Target, gamma-butyrobetaine hydroxylase-like N-terminal domain-containing protein from Planctomycetota: MPTADPTDIFEASPSELGITWKDGHRSVYSLHHLRISCPCATCNDLRGKYGPLVINRDTIRLKGVEPTGRYALQLLWNDGHQTGIYAWEFLREICSCPECAKKGAAKS
Starting nanobody, numbered sequentially along the chain: QVQLQESGGGLVQPGGSLRLSCAASGSSSSLLRVGWYRQPPGKQREWVATIKLFGTTEYADSVKGRFAISRDNAKNTVYLQMNDLKPEDTAVYYCNARSLGGNSWGQGTQVTVSS

Structure prediction before any mutation:
Amino acid sequence: MPTADPTDIFEASPSELGITWKDGHRSVYSLHHLRISCPCATCNDLRGKYGPLVINRDTIRLKGVEPTGRYALQLLWNDGHQTGIYAWEFLREICSCPECAKKGAAKS
Amino acid sequence: QVQLQESGGGLVQPGGSLRLSCAASGSSSSLLRVGWYRQPPGKQREWVATIKLFGTTEYADSVKGRFAISRDNAKNTVYLQMNDLKPEDTAVYYCNARSLGGNSWGQGTQVTVSS
């Protein structure tokens, strides 16, 4: 498992959040990707009942980020959703950069 | 809408020390970057130091080894410890905080280093 120790969080673009990791890897996530991947109980229930979340790609934005202890990042969304606690390991697993997407596709 | 208030400036002799504070209010979200900038008399504003969310620091070459930036997340405050001050450090010092989607600047605090 690649390291999941974050060293920085940055705004990669108005619609993308970036994280750098201790091993030197750099992840850039679309905000849409992060929002539809929300791991909270409510979003999990909705996915189980209705399938993939329907989130407007063009309008979803972060209002903020809040580290939770040393293990996770809480994301605060402009749609009012704020219950998502994204473990660093989870964020590393859902990295969609070309290198990680290639590895993830090979595993699936 | 983060609001920033600098404090701690003043008159000090060469070789002296000052600690500047930048208190942030008006936002519940963590600040990704907080930086100190300074504007010497008759010159453009220049970058001094930055501290990132997880505590990584960066410094302009002119202040390395003499200045230290730190943050206290519980107080929502960032500090600039300035040691071994020189006349060329004389400037108005500004705090800048970067959050998602925006920047905020303080109104500045004067530092004067003179014998």
Nothing here was tested at the bench: the structures, and the effects of every change, are the output of a structure prediction model.

The first design carried Ser29Ile, in CDR1. In the parent (the best design so far, here the starting nanobody), Ser29 used its side chain to hydrogen-bond the backbone of the target's Val65, and its own backbone to hydrogen-bond the target's Glu66. The mutant was expected to be a far weaker binder, so the parent stayed. Ile29 could not be placed with confidence against the target. A likely reason is that isoleucine, bulkier than serine and nonpolar, cannot remake the side-chain hydrogen bond.

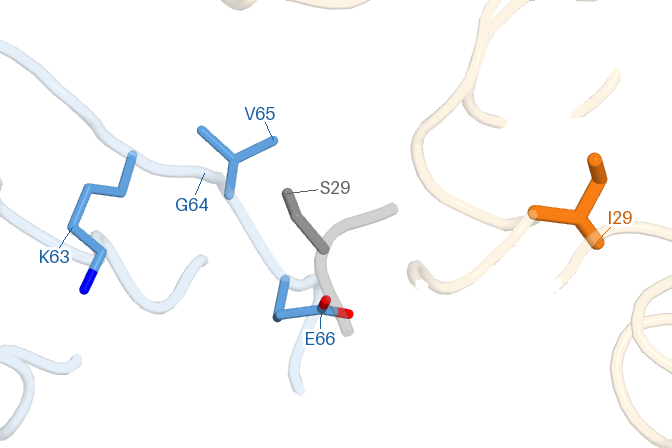
Close-up of Ser29Ile laid onto the earlier design's pose, with the old side chain in gray, the new one in orange and the target's Lys63, Gly64, Val65 and Glu66 in blue. In every panel, a dashed line is a polar contact in that particular model; some don't hold up in repeat predictions, and the text doesn't count them.

The next design put a charged residue at the same CDR1 position: Ser29Glu, again replacing the serine that bonded to the target's Val65 and Glu66. It was expected to be a weaker binder than the parent, which was kept. Glu29 made only marginal contact with the target's Lys63, Gly64 and Glu66. Neighboring Ser30 now reached the Val65 backbone with its side chain, while the binder's Phe54 lost its contact with the target's Thr7. Glu29 may have suffered from sitting near Glu66, which carries the same negative charge.

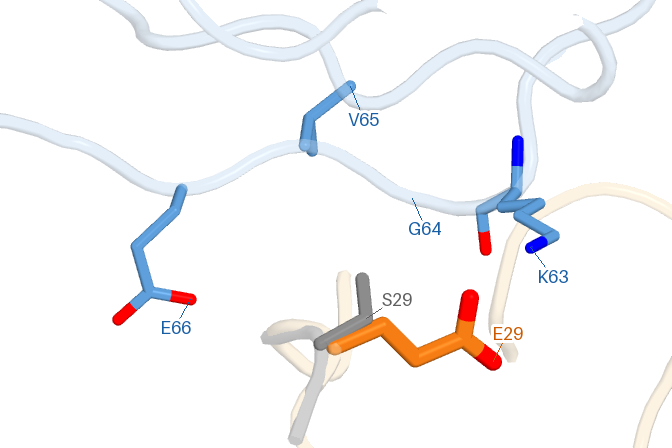
Close-up of Ser29Glu with the target's Lys63, Gly64, Val65 and Glu66.

Two mutations came together in the following design: Ser30Ala in CDR1 and Arg98Leu in CDR3. Ser30 had paired backbone to backbone with the target's Val65 and had hydrogen-bonded Glu66 through both its backbone and its side chain. Arg98 had no steady contact with the target. The double mutant was expected to be a weaker binder, and the parent was retained. The binder settled in a different pose, where the backbone of Ala30 bonded to the target's Asp8 and Leu98 lay against its Pro67. Alanine has no hydroxyl with which to replace serine's side-chain bond, which may have contributed, but the two mutations cannot be separated.

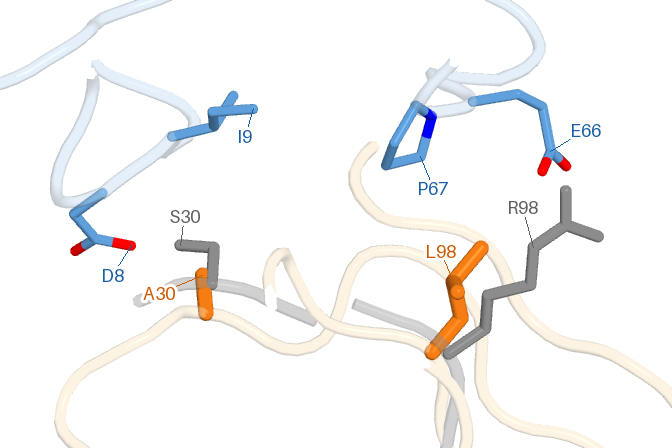
Close-up of Ser30Ala and Arg98Leu, with the old binder laid onto the new pose and the target's Asp8, Ile9, Glu66 and Pro67 drawn.

Attention then moved to CDR2, with Lys52Asn and Leu53Val made together. Lys52 had formed a salt bridge with the target's Asp8, and Leu53 had rested on its Ile9 and Pro67. This design was expected to be a stronger binder and became the new parent. Asn52 hydrogen-bonded both the side chain of Asp8 and the backbone of Thr7, and Val53 kept the contacts with Ile9 and Pro67. In CDR1, the side chain of Ser30 gained a bond to the Val65 backbone, though some of the hydrogen bonds made by Ser29 and Ser30 were lost. The gain may reflect asparagine's ability to bond to two neighboring target residues, but the pair was never split, so neither mutation can claim it.

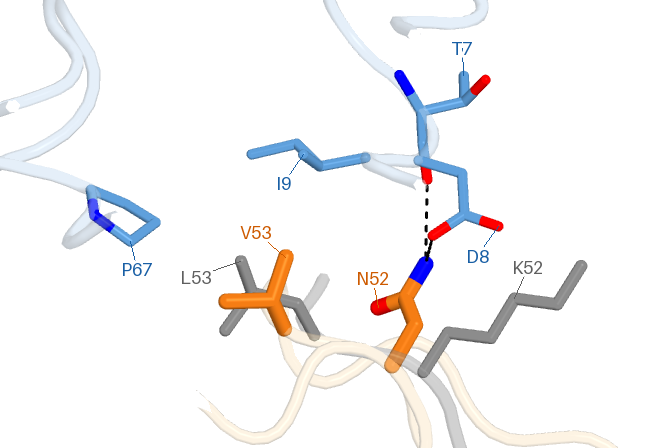
Close-up of Leu53Val and Lys52Asn with the target's Thr7, Asp8, Ile9 and Pro67.

In CDR3, Leu100Ile exchanged one hydrophobic side chain for another of the same size but different branching. Leu100 had touched the target's Leu62, Lys63 and Gly64. The mutant was expected to be a stronger binder and replaced the parent. Ile100 kept those three contacts and added Glu11 and Val65. The backbone bonds from Ser30 to Val65 and Glu66 returned, and Ser29 now lay against Gly64, although Leu32 lost its contact with the target's Phe10. The wider contact made by the isoleucine is the likeliest source of the improvement.

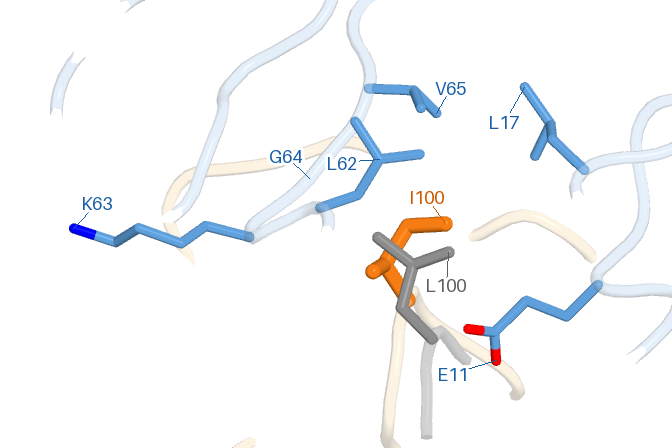
Close-up of Leu100Ile with the target's Glu11, Leu17, Leu62, Lys63, Gly64 and Val65.

Next door in CDR3, Gly101Arg replaced the smallest residue with a long, positively charged one. Gly101 had hydrogen-bonded the target's Glu11 through its backbone. This design was expected to be a far weaker binder, and the parent was kept. The bond to Glu11 was gone, Arg101 only grazed the target's Lys63, and Ile100 lost its contacts with Lys63 and Gly64. Bringing arginine close to a lysine sets two positive charges against each other, a probable part of the cost.

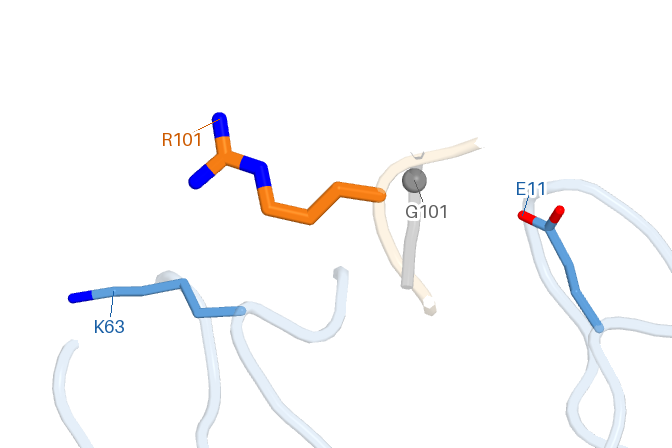
Close-up of Gly101Arg with the target's Glu11 and Lys63.

Another double mutant joined Ser30Tyr in CDR1 to Phe54Leu in CDR2. Ser30 was making its backbone and side-chain hydrogen bonds to the target's Val65 and Glu66, while Phe54 lay across Pro6, Thr7, Asp8, Ile9 and Trp88. The design was expected to be a weaker binder, so the parent did not change. Tyr30 rested on Glu66 and Pro67 in place of the old hydrogen bonds. Leu54 kept all of phenylalanine's contacts and added Pro67, but Leu32 lost Ile9, and Ile100 lost Glu11 and Val65. The lost hydrogen bonds at position 30 may explain part of the result; the share due to each mutation is unknown.

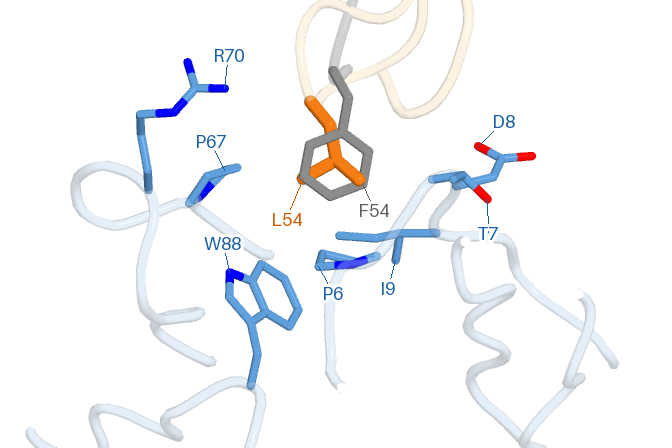
Close-up of Phe54Leu with the target's Pro6, Thr7, Asp8, Ile9, Pro67, Arg70 and Trp88.

Phe54Tyr tested the same CDR2 position alone, keeping the aromatic ring and adding a hydroxyl. The phenylalanine it replaced touched the target's Pro6, Thr7, Asp8, Ile9 and Trp88. It was expected to be a far weaker binder than the parent, which remained in place. Tyr54 held on to the first four contacts but lost Trp88, and Ile100 in CDR3 lost Glu11. The added polar group probably fits poorly in a largely hydrophobic spot.

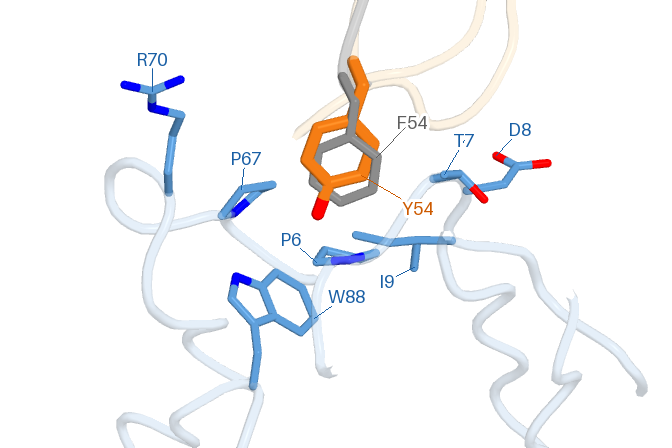
Close-up of Phe54Tyr with the target's Pro6, Thr7, Asp8, Ile9, Pro67, Arg70 and Trp88.

Ser29Ile came back in combination with Ile100Phe. In the current parent, Ser29 touched the target's Gly64, and Ile100 covered Glu11, Leu62, Lys63, Gly64 and Val65. The pair was expected to be a far weaker binder, and the parent stood. Neither new side chain could be placed reliably, so there are no contacts from which to explain the result. Ser29Ile had already done badly by itself, which leaves the effect of Phe100 unresolved.

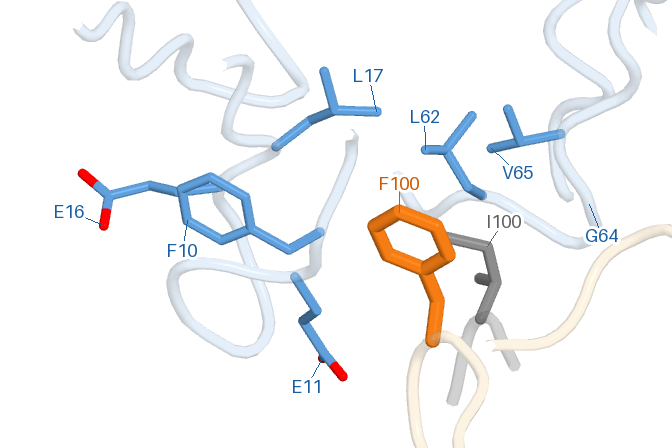
Close-up of Ile100Phe with the target's Phe10, Glu11, Glu16, Leu17, Leu62, Gly64 and Val65.

Ser30Pro then changed only the CDR1 serine that paired with the target's Val65 and hydrogen-bonded Glu66. It was expected to be a weaker binder, and the parent was carried on. Pro30 still lay against Glu66, but all of serine's hydrogen bonds were missing. Ser29 also lost Gly64, and Ile100 lost Glu11. Proline has neither a side-chain hydroxyl nor a backbone N–H, so it is poorly equipped to replace those bonds.

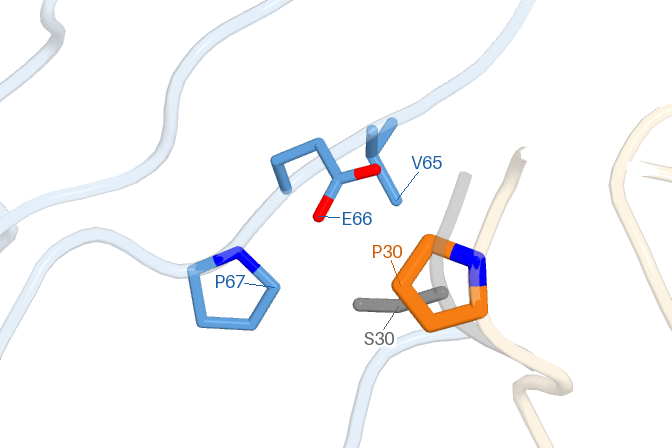
Close-up of Ser30Pro with the target's Val65, Glu66 and Pro67.

Ile100Asn put a polar side chain where the CDR3 isoleucine had touched the target's Glu11, Leu62, Lys63, Gly64 and Val65. The mutant was expected to be a far weaker binder, leaving the parent as it was. Asn100 touched only Leu62, whose backbone it also hydrogen-bonded. Ser30 lost its backbone pairing with Val65, while Leu32 gained a contact there. One new hydrogen bond apparently did not make up for the lost hydrophobic contact.

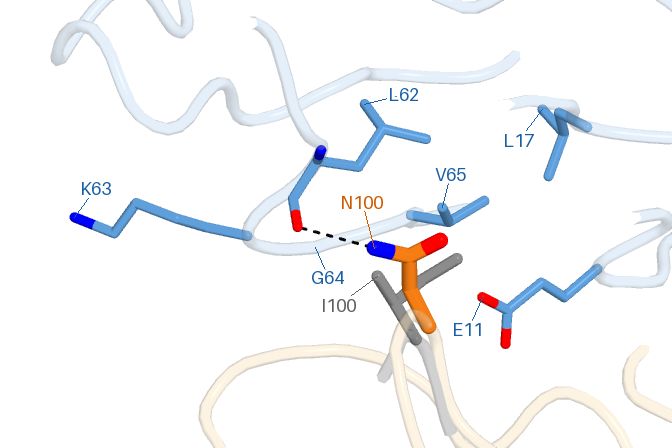
Close-up of Ile100Asn with the target's Glu11, Leu17, Leu62, Lys63, Gly64 and Val65.

With Phe54Gly, the CDR2 side chain that covered the target's Pro6, Thr7, Asp8, Ile9 and Trp88 was removed altogether. This design was expected to be a far weaker binder, and the parent was unchanged. Gly54 had only slight contact with Ile9, Arg70 and Trp88, and Asn52 lost its hydrogen bond to Asp8. A few new contacts in CDR1 did not offset this. The simplest reading is that glycine has no side chain with which to fill the space left by the ring.

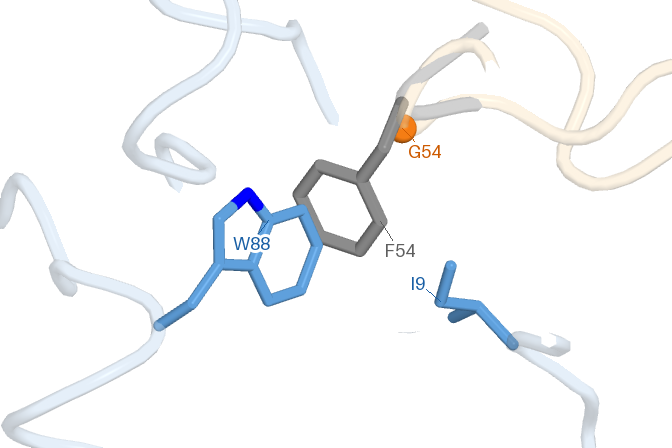
Close-up of Phe54Gly, with the old binder laid onto the new pose and the target's Ile9 and Trp88 drawn.

Val53Ile enlarged a CDR2 side chain by one carbon. Val53 had rested on the target's Ile9 and Pro67. The mutant was expected to be a stronger binder and became the parent. Ile53 touched the same two residues, and no other contact changed, so the contact list does not account for the gain. A little more hydrophobic surface against Ile9 and Pro67 is a plausible cause.

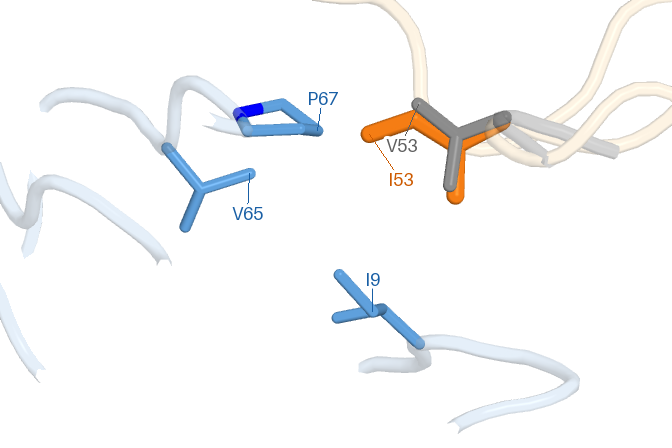
Close-up of Val53Ile with the target's Ile9, Val65 and Pro67.

Phe54Ile swapped the aromatic ring over the target's Pro6, Thr7, Asp8, Ile9 and Trp88 for a branched aliphatic side chain. It was expected to be a weaker binder, and the parent was kept. Ile54 still reached all five residues, and the binder's Thr56 gained a bond to the Thr7 backbone. In CDR1, however, Ser30 gave up its backbone bonds to Val65 and Glu66, and Ser29 lost Gly64. Losing the flat aromatic surface beside Trp88 may have mattered.

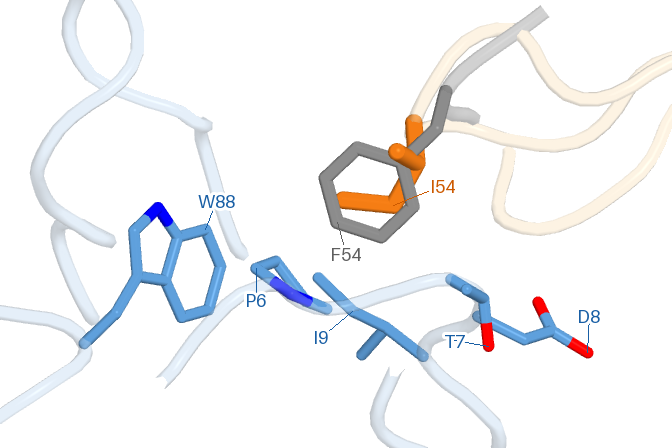
Close-up of Phe54Ile with the target's Pro6, Thr7, Asp8, Ile9 and Trp88.

Ile100Tyr placed a large aromatic residue in CDR3, again in place of the isoleucine that touched the target's Glu11, Leu62, Lys63, Gly64 and Val65. The design was expected to be a weaker binder than the parent, which held its place. Tyr100 turned to a partly different set of target residues: it touched Glu11, Leu17, Leu31 and Leu62, and its side chain hydrogen-bonded the backbones of Ser13 and Glu16. It gave up Lys63, Gly64 and Val65, perhaps because the larger side chain could not fit where isoleucine had been.

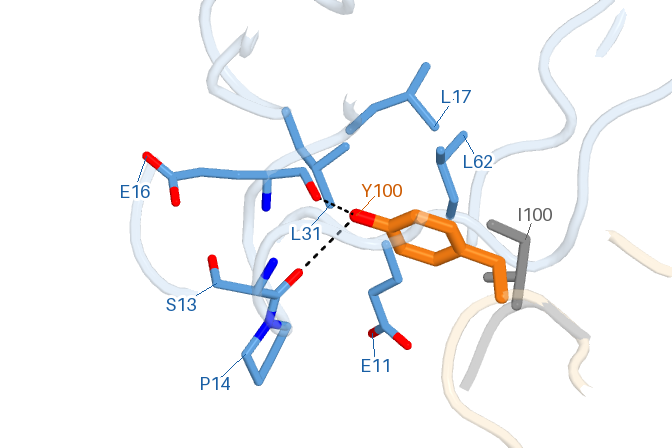
Close-up of Ile100Tyr with the target's Glu11, Ser13, Pro14, Glu16, Leu17, Leu31 and Leu62.

Gly101Arg was tried once more, now in the parent with Ile53. Gly101 was still bonding to the target's Glu11 through its backbone. The mutant was again expected to be a far weaker binder, and the parent stayed. Arg101 lay more fully against Lys63 this time, but the bond to Glu11 was lost, as were Ser29's contact with Gly64 and Ile100's with Glu11. Repulsion between the arginine and Lys63 remains a reasonable explanation.

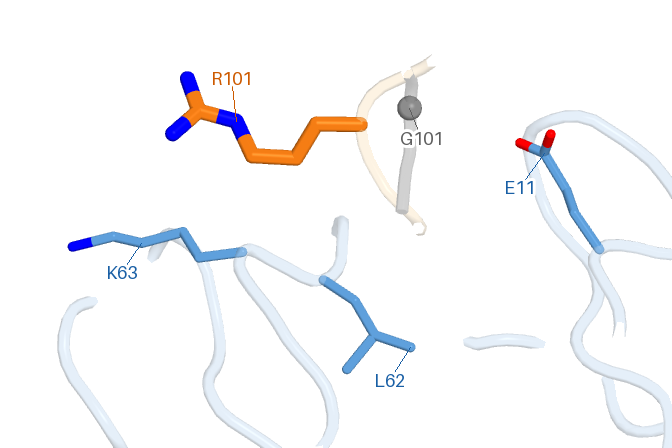
Close-up of Gly101Arg with the target's Glu11, Leu62 and Lys63.

Ser29Ile was also repeated in this parent, where Ser29 touched the target's Gly64. It was expected to be a far weaker binder, and the parent was not replaced. As before, Ile29 had no reliable position. The spot probably suits a small side chain better than a bulky hydrophobic one.

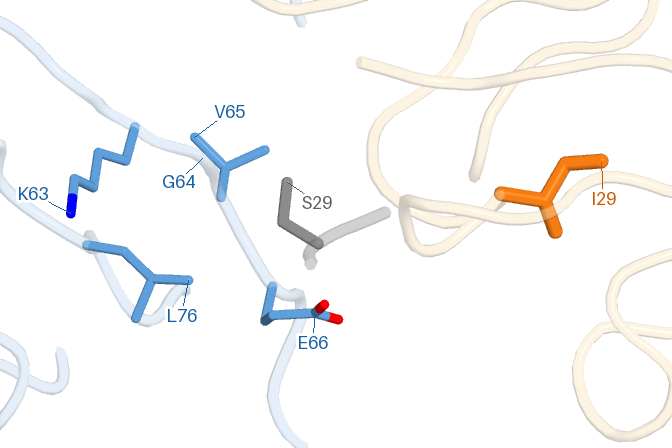
Close-up of Ser29Ile laid onto the earlier design's pose, with the target's Lys63, Gly64, Val65, Glu66 and Leu76.

The best design overall was therefore the parent carrying Lys52Asn, Leu53Ile and Leu100Ile, expected to be a far stronger binder than the starting nanobody.
Best design: QVQLQESGGGLVQPGGSLRLSCAASGSSSSLLRVGWYRQPPGKQREWVATINIFGTTEYADSVKGRFAISRDNAKNTVYLQMNDLKPEDTAVYYCNARSIGGNSWGQGTQVTVSS

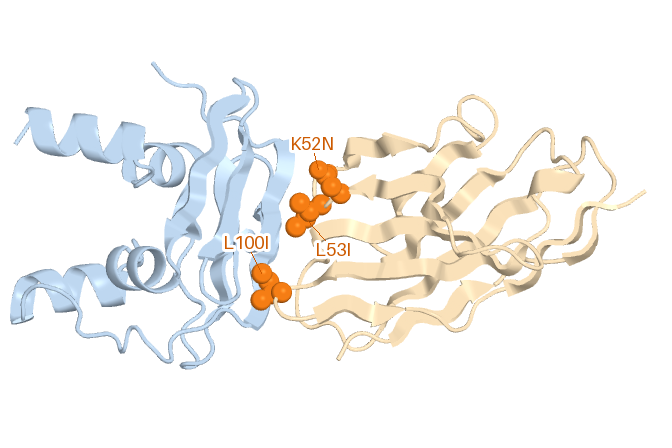
The whole final complex, with the target in pale blue, the binder in pale orange and the side chains that differ from the start as orange spheres.

For this target, the predictions favor a binder that combines hydrophobic side chains with a few well-placed hydrogen bonds. Position 54 wants phenylalanine over Pro6 to Ile9 and Trp88: tyrosine, isoleucine and glycine were all predicted to be worse, and leucine was tried only alongside another change. Position 100 wants a mid-sized aliphatic side chain, with isoleucine ahead of leucine; asparagine and tyrosine fell behind, and phenylalanine was never tested alone. Position 53 favors isoleucine over valine against Ile9 and Pro67. Asparagine at 52 suits Asp8 and Thr7, though its benefit was seen only together with a change at 53.

In CDR1, serine is favored at both 29 and 30. Isoleucine and glutamate did worse at 29, and proline did worse at 30, where alanine and tyrosine appeared only in weaker double mutants. Arg33, which forms a salt bridge with Asp8, and Leu32, which rests on Ile9 and Phe10, were never varied, so their importance is presumed from their contacts. Gly101 is best left alone, since arginine there was predicted to be costly both times. In general, the predictions advise against bulk at 29, extra polarity at 54 and 100, and a positive charge near Lys63.